A lysine stands on a helix beside a phenylalanine, just ahead of a proline-rich loop, in the ABM domain-containing protein of Gordonia amarae. This surface, with a neighboring acidic helix, was the target for an antibody Fv. All structures and binding effects were computed, not measured, and may be mistaken.

Target sequence: MSPDLAVSAVQELAQLTIVPGSAGEFEAAFGKVLPALRSASGCLGAELLRSVDVPDTYVLRVDWARLEDHTEHFPASEAGQQVFEVLKSYCAGPPHVIHVATAGVNG

Starting design: VH: EVQLVESGGGLVQPGGSLRLSCATSGYDFRLHGIHWMRQAPGKGLEWVAGIGARSEKTSHNQRFMDRFTISVDKSTSTAYMQMNSLRAEDTAVYYCARGSKFFDFSLGSGDQVWGQGTLVTVSS VL: DIQMTQSPSSLSASVGDRVTITCRASQDVSFMLNWYQQKPGKAPKLLIYYADWLESGVPSRFSGSGSGTDYTLTISSLQPEDFATYYCQQGKKVPLTFGQGTKVEIK

Predicted structure:
Amino acid sequence: MSPDLAVSAVQELAQLTIVPGSAGEFEAAFGKVLPALRSASGCLGAELLRSVDVPDTYVLRVDWARLEDHTEHFPASEAGQQVFEVLKSYCAGPPHVIHVATAGVNG
Amino acid sequence: EVQLVESGGGLVQPGGSLRLSCATSGYDFRLHGIHWMRQAPGKGLEWVAGIGARSEKTSHNQRFMDRFTISVDKSTSTAYMQMNSLRAEDTAVYYCARGSKFFDFSLGSGDQVWGQGTLVTVSS
Amino acid sequence: DIQMTQSPSSLSASVGDRVTITCRASQDVSFMLNWYQQKPGKAPKLLIYYADWLESGVPSRFSGSGSGTDYTLTISSLQPEDFATYYCQQGKKVPLTFGQGTKVEIK
């Protein structure tokens, strides 16, 4: 692990509820934009997680170098627009998003 | 509760200056952009400018760029608009609004909160 | 600049009526289209964002639809508190722009 563990990288956790019956189409569409997301400025990694116990529910997990890489720069970028188009097409309502960092308790 | 409160409006002569303030509370100021809109009496809404509170990057309606500037003070969670060289046509209610936490240039999110507005009257 | 044209500019309606307001953008706004309600002396209130997502606390008689350049706000059964001016607003390109407004008046 890098000595930059003190860097204030954040993890986006976006809970996505998709239109029922759209899971296969959603995963295919998201897979097409995932490389653009992973190449976005400040993105350190991205993964789409499928809920195993809540139907039609996913968590998009993205590691960002800084909070504003996600909240200010990404939405204005081409990659951000591509991801937004997929989410708007398949989400039944707005994503629920939080940003987290490692709590000190994990120490 | 999220609140935005504009202040600094009032009567000013043509050619004068005013600084409007937008005091925010009830949320982390750094997570959202701030936008300024105006509405002349009996008229529609016009977007003036927006600013990312963390990055401090600005977007301006080019109509106002030479006379109006916006800024933030992160330590007081306050946004400002400096208006210079005011004209009678600048008479309006000025609103600030919290923008989208995911779209620096967009108001298109369910996170919007508007202030009550502050009246600027530019008159001899 | 993206010009936003609302139709009609005003309308008269009775309580219980279905009201439809349209908004046309001069170019594609890709669902980045909001609807606001404004009552005299008050700040605008967001009703609908991203074309068809209802803001929290807004009654379900309000709905949005459309894509591309053509968007619609519908009030399924007009209530006394719905007499107001309504604005659309695009968020696709700077400068952000509003329609000229539609005044909904009591018949």

Numbering is sequential along each chain. Initially, VH CDR-H2 faced target Glu68 and Glu72, CDR-H3 lay against target His70, Pro75, Phe84 and Val97, and VL surrounded target Lys88. Each round was compared with the working design, the best so far.

## Round 1

Changing VH Arg54 to Asn and Ser55 to Thr was predicted to be severely damaging. In CDR-H2, Arg54 had formed a salt bridge with target Glu68, and Ser55 a hydrogen bond with target Glu72. The variant had no reliable pose. Short, neutral Asn cannot replace that charge pairing, although Thr may also have contributed.

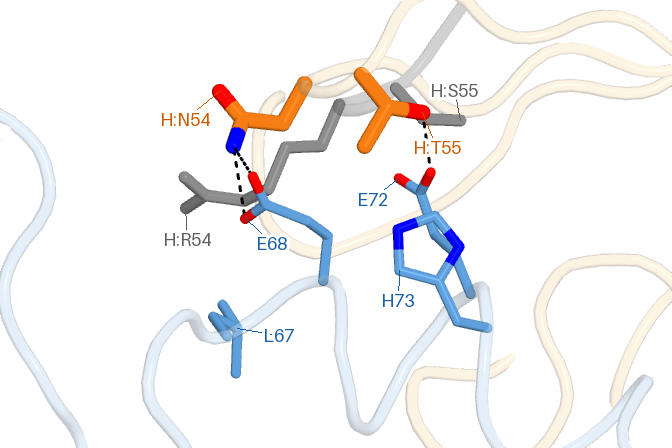
VH Arg54 to Asn and Ser55 to Thr near target Glu68 and Glu72, with old side chains gray, new ones orange and target residues blue. Throughout, dashed lines are the polar contacts of just the one model drawn; only those that persist from model to model count as bonds in the text.

## Round 2

With VH Phe102 changed to Asn and VL Phe31 to His, computed binding went down sharply. The rings had rested on target His70 and Val97 from CDR-H3, and on target Lys88 from CDR-L1. No dependable complex emerged, perhaps because polar replacements suited this packing poorly.

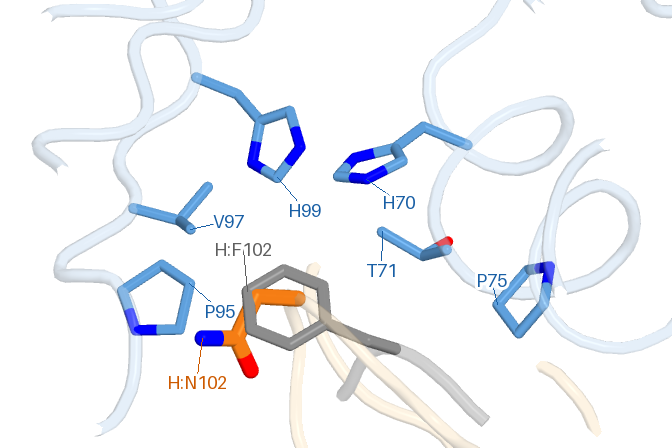
VH Phe102 to Asn near target His70 and Val97.

## Round 3

Changing VH Phe102 to Gly and Phe105 to Pro was predicted to be tolerated, with no gain to carry forward. Gly102 only grazed target Thr71 and Glu72, and position 105 remained without steady contact. VH Phe103 exchanged target Phe84 for Glu72, while VH Asp104 no longer brought its charge near Glu72. These adjustments may have offset the missing ring.

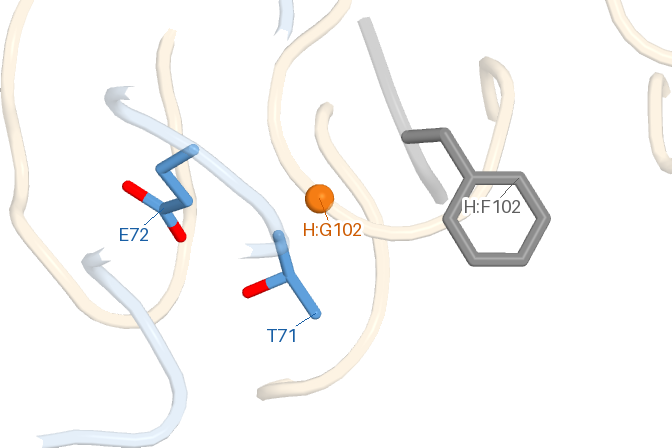
VH Phe102 to Gly near target Thr71 and Glu72, with the old binder overlaid on the new pose.

## Round 4

A variant changing VH Gly52 to Asn, VH Lys57 to Ser and VL Trp53 to Glu greatly underperformed in silico. Trp53, in CDR-L2, had covered target Lys88, Gly93, Pro94 and Pro95, while Lys57 had leaned on target His73. The new complex could not be placed with confidence. Replacing a broad ring with a carboxylate against prolines was one plausible cause.

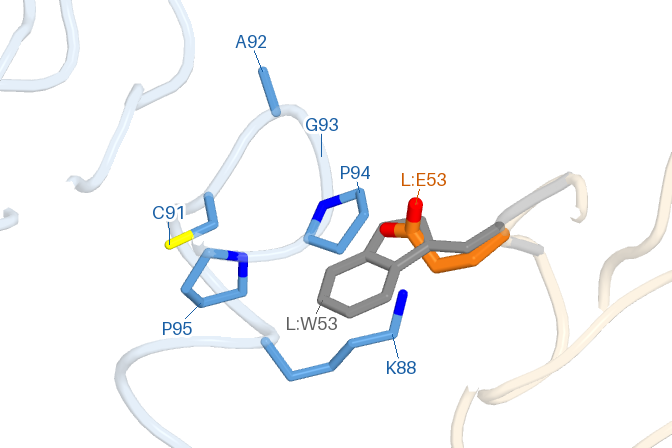
VL Trp53 to Glu, overlaid on the earlier pose, near target Lys88, Pro94 and Pro95.

## Round 5

Computed binding fell steeply on changing VH Asp104 to Arg, VH Phe105 to Asp and VL Asp52 to Pro. Arg might have complemented target Glu72, but no credible pose was obtained. Pro52 gave up the charge that had paired with target Lys88 and may also have distorted CDR-L2.

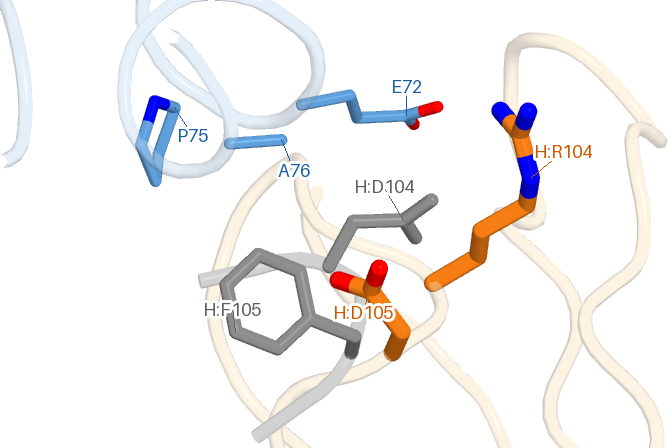
VH Asp104 to Arg and Phe105 to Asp, overlaid on the earlier pose, near target Glu72, Pro75 and Ala76.

## Round 6

Changing VH Phe102 to Tyr and VL Tyr49 to Ile left computed binding about level, and neither was kept. Tyr102 retained target His70 and Val97 and added Pro75, while framework Ile49 still met target Pro94. Added packing may have balanced losses elsewhere, including the salt bridge from VH Arg54 to target Glu68.

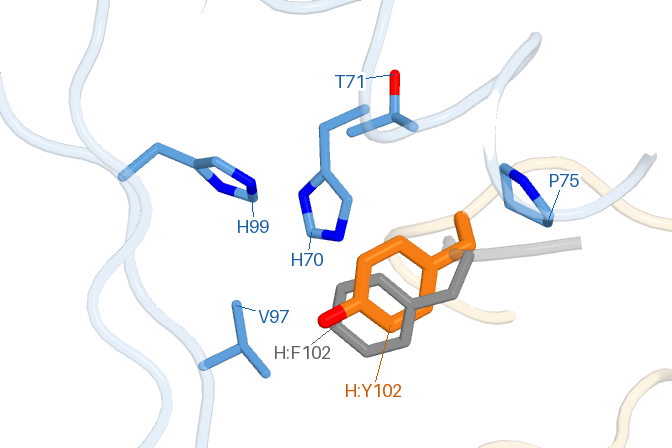
VH Phe102 to Tyr near target His70, Pro75 and Val97.

## Round 7

After VH Gly52 was changed to Leu, VL Trp53 to Lys and VL Lys92 to Arg, the Fv was predicted to bind more weakly. Its pose was uncertain. Lys53 would replace a flat ring with a positive charge near target Lys88, and Leu52 might crowd target Glu72. Lys92 had made no steady contact.

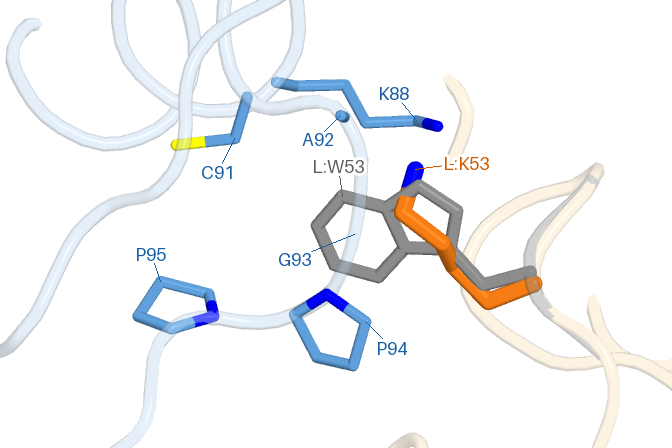
VL Trp53 to Lys, overlaid on the earlier pose, near target Lys88 and Pro94.

## Round 8

Changing VH Ala53 to Thr, Asp104 to Ala and Ser106 to Gly was predicted to be advantageous, and this became the working design. Position 53, previously just brushing target Glu72, now made a backbone hydrogen bond with it. Asp104 had held a negative charge near that glutamate, whereas Ala104 nestled against target Pro75 and Ala76. Gly106, like Ser, had no lasting contact. The new bond and reduced repulsion could both have helped.

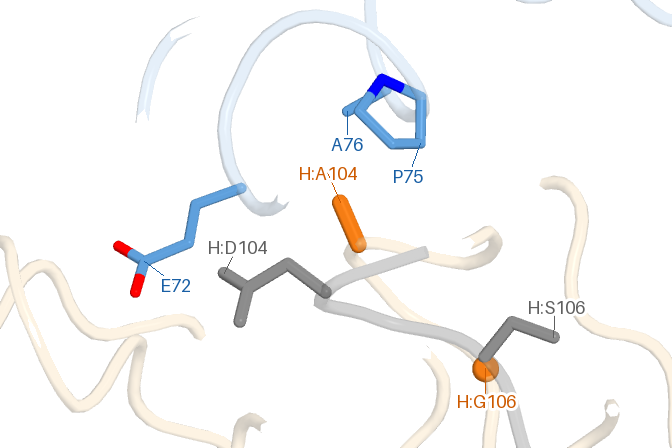
VH Asp104 to Ala and Ser106 to Gly near target Glu72, Pro75 and Ala76.

## Round 9

Computed binding went down with VH Lys101 changed to Gln, VH Phe102 to Leu and VL Tyr49 to Leu. Gln101 reached target Pro75 and Leu49 kept target Pro94, but Leu102 lost target Val97 and the pose shifted. Since Gly102 had been tolerated earlier, losing the ring was an incomplete explanation.

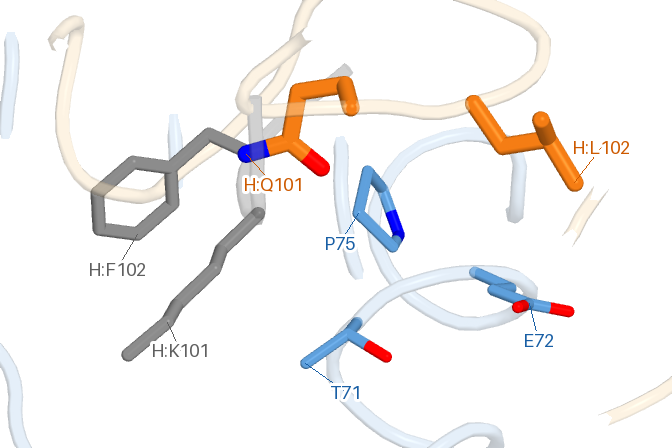
VH Phe102 to Leu and Lys101 to Gln near target Thr71 and Pro75, with the old binder overlaid on the new pose.

## Round 10

Changing VL Tyr50 to His and Trp53 to Ile gave an Fv predicted to bind far more weakly. Both CDR-L2 rings had pressed against target Phe84 and Lys88, with Trp53 extending over the proline-rich loop. No convincing pose remained, possibly because the smaller side chains covered too little of this surface.

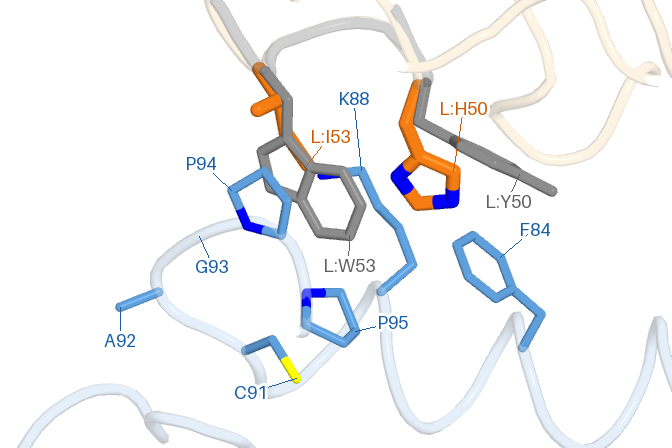
VL Tyr50 to His and Trp53 to Ile, overlaid on the earlier pose, near target Phe84, Lys88 and Pro94.

## Round 11

The variant changing VH Arg30 to Thr and His32 to Tyr outperformed the working design in silico and replaced it. Neither CDR-H1 position touched the target steadily before or after, so contacts did not explain the gain. An indirect effect on loop shape was possible.

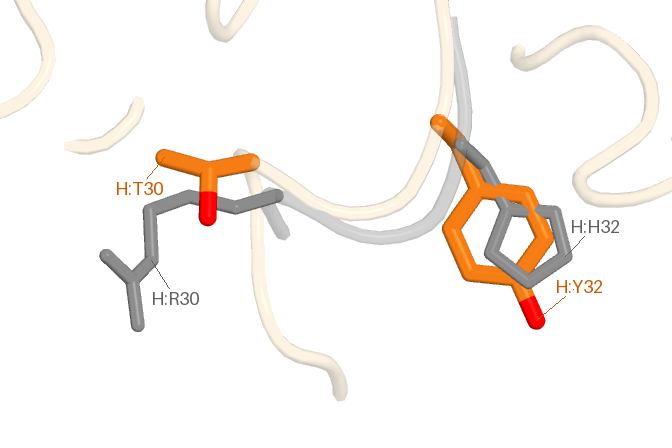
VH Arg30 to Thr and His32 to Tyr, with no target residue close enough to draw.

## Round 12

Changing VH Ser55 to Lys and Lys101 to Gln drove computed binding down sharply. Ser55 had hydrogen-bonded to target Glu72 through both backbone and side chain, whereas Lys101 had only skimmed target Thr71. The variant lacked a trustworthy pose, suggesting that a long, positive side chain might not substitute for a well-placed hydroxyl.

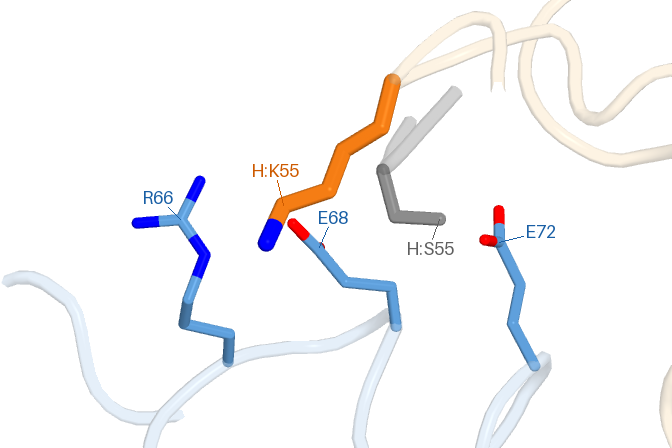
VH Ser55 to Lys near target Arg66, Glu68 and Glu72.

## Round 13

Changing VL Phe31 to Asp, Met32 to Leu and Trp53 to Phe was predicted to be strongly damaging. Asp31 gained a salt bridge with target Lys88, but Leu32 lost target Gln81 and the smaller Phe53 no longer reached target Pro95. The added charge pair apparently failed to compensate for reduced packing.

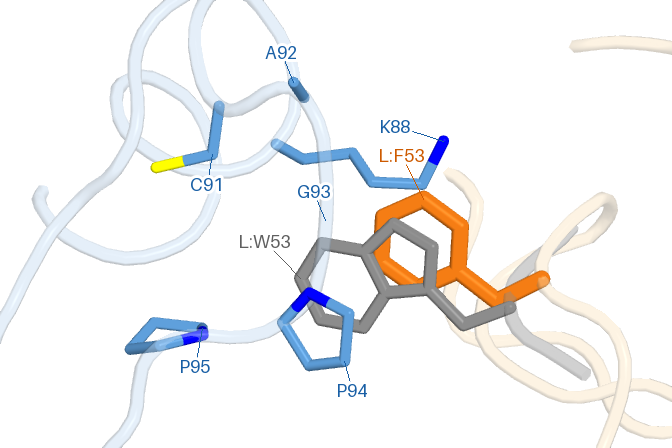
VL Trp53 to Phe near target Lys88, Pro94 and Pro95.

## Round 14

With VH Gly52 changed to Lys, VH Phe103 to Met and VL Lys92 to Ser, the Fv underperformed badly in silico. Lys52 lay against target Glu72, while VH Thr53 and Arg54 lost their backbone hydrogen bonds to it, possibly through crowding. Met103 gave up the packing on target Pro95, and Ser92 the backbone hydrogen bond with target Gln81.

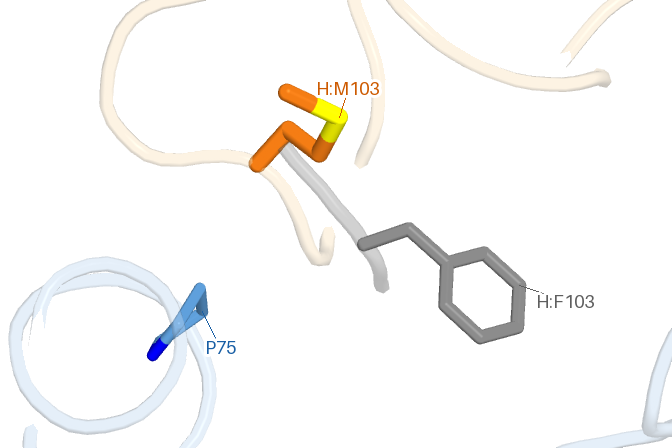
VH Phe103 to Met near target Pro75, with the old binder overlaid on the new pose.

## Round 15

Much weaker binding was predicted on changing VH Ser55 to Tyr and Phe102 to Ser. Ser55 had held target Glu72, and Phe102 had rested on target Val97 and His99. No pose could be assigned reliably. Tyr may have been too bulky for its hydroxyl to take the place of serine's, though Ser102 could share responsibility.

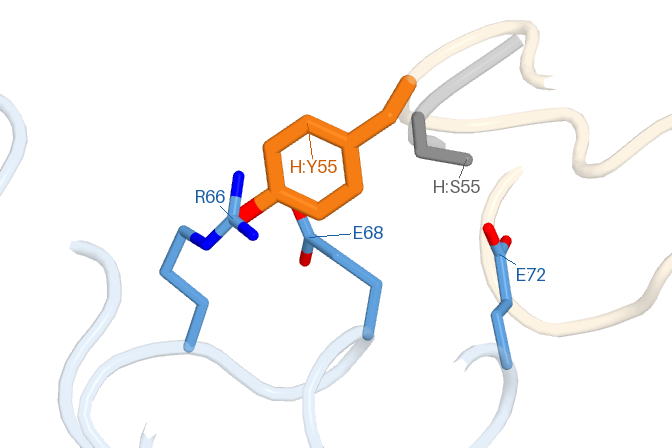
VH Ser55 to Tyr, overlaid on the earlier pose, near target Glu68 and Glu72.

## Round 16

Computed binding went down when VH Ser55 was changed to Gly and Ala104 to Ser. Gly55 kept the backbone hydrogen bond with target Glu72 but lacked the hydroxyl's bond, and Ser104 lost a faint touch on target Pro75. These losses seemingly outweighed new contacts from VL Ser30 and Lys92 to target Glu85.

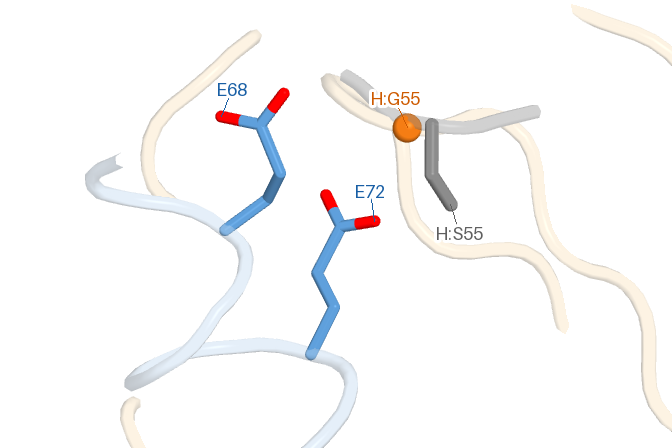
VH Ser55 to Gly near target Glu68 and Glu72.

## Round 17

Changing VH Lys101 to Arg, VH Phe105 to Pro and VL Tyr50 to Pro was predicted to be damaging. Arg101 remained peripheral and Pro105 settled against target Ala76. Pro50 still touched target Phe84 and Lys88 but lost the backbone hydrogen bond with Lys88, a plausible cost that packing gained elsewhere did not offset.

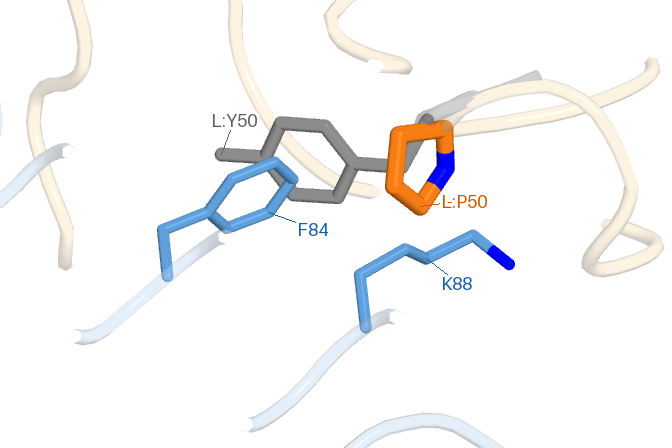
VL Tyr50 to Pro near target Phe84 and Lys88.

## Overall design and target preferences

The best design came from round 11 and carried VH Thr30, Tyr32, Thr53, Ala104 and Gly106. It was predicted to bind far more tightly than the start, with moderate confidence in its interface.

Final design: VH: EVQLVESGGGLVQPGGSLRLSCATSGYDFTLYGIHWMRQAPGKGLEWVAGIGTRSEKTSHNQRFMDRFTISVDKSTSTAYMQMNSLRAEDTAVYYCARGSKFFAFGLGSGDQVWGQGTLVTVSS VL: DIQMTQSPSSLSASVGDRVTITCRASQDVSFMLNWYQQKPGKAPKLLIYYADWLESGVPSRFSGSGSGTDYTLTISSLQPEDFATYYCQQGKKVPLTFGQGTKVEIK

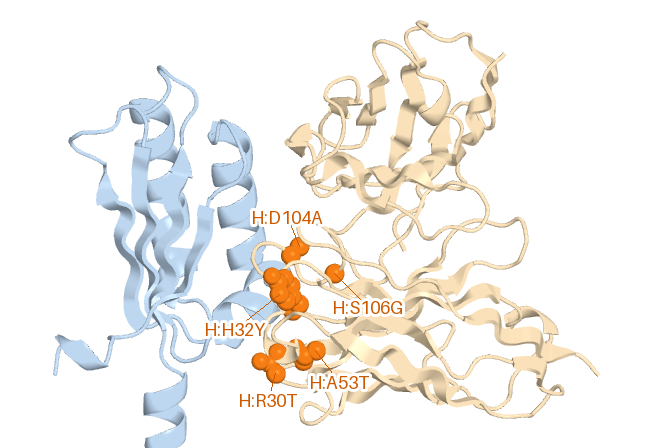
The final complex, with target pale blue, binder pale orange and side chains differing from the start as orange spheres.

Because changes came in groups, individual preferences remained inferences. At target Glu72, the predictions favored backbone hydrogen bonds involving VH Thr53, Arg54 and Ser55, with a small hydroxyl side chain at 55. They also favored Gly at VH 52 and a small, nonpolar residue at VH 104. VH Phe103 packed against target Pro95 and Phe102 against target Val97 and His99, although 102 accepted some variation.

Around target Phe84, Lys88 and the proline-rich loop, the predictions favored broad nonpolar coverage from VL Phe31, Met32, Tyr50 and Trp53, with VL Asp52 pairing with Lys88. They disfavored shrinking or charging these VL rings, enlarging VH 52 or 55, and gaining a salt bridge at the expense of packing.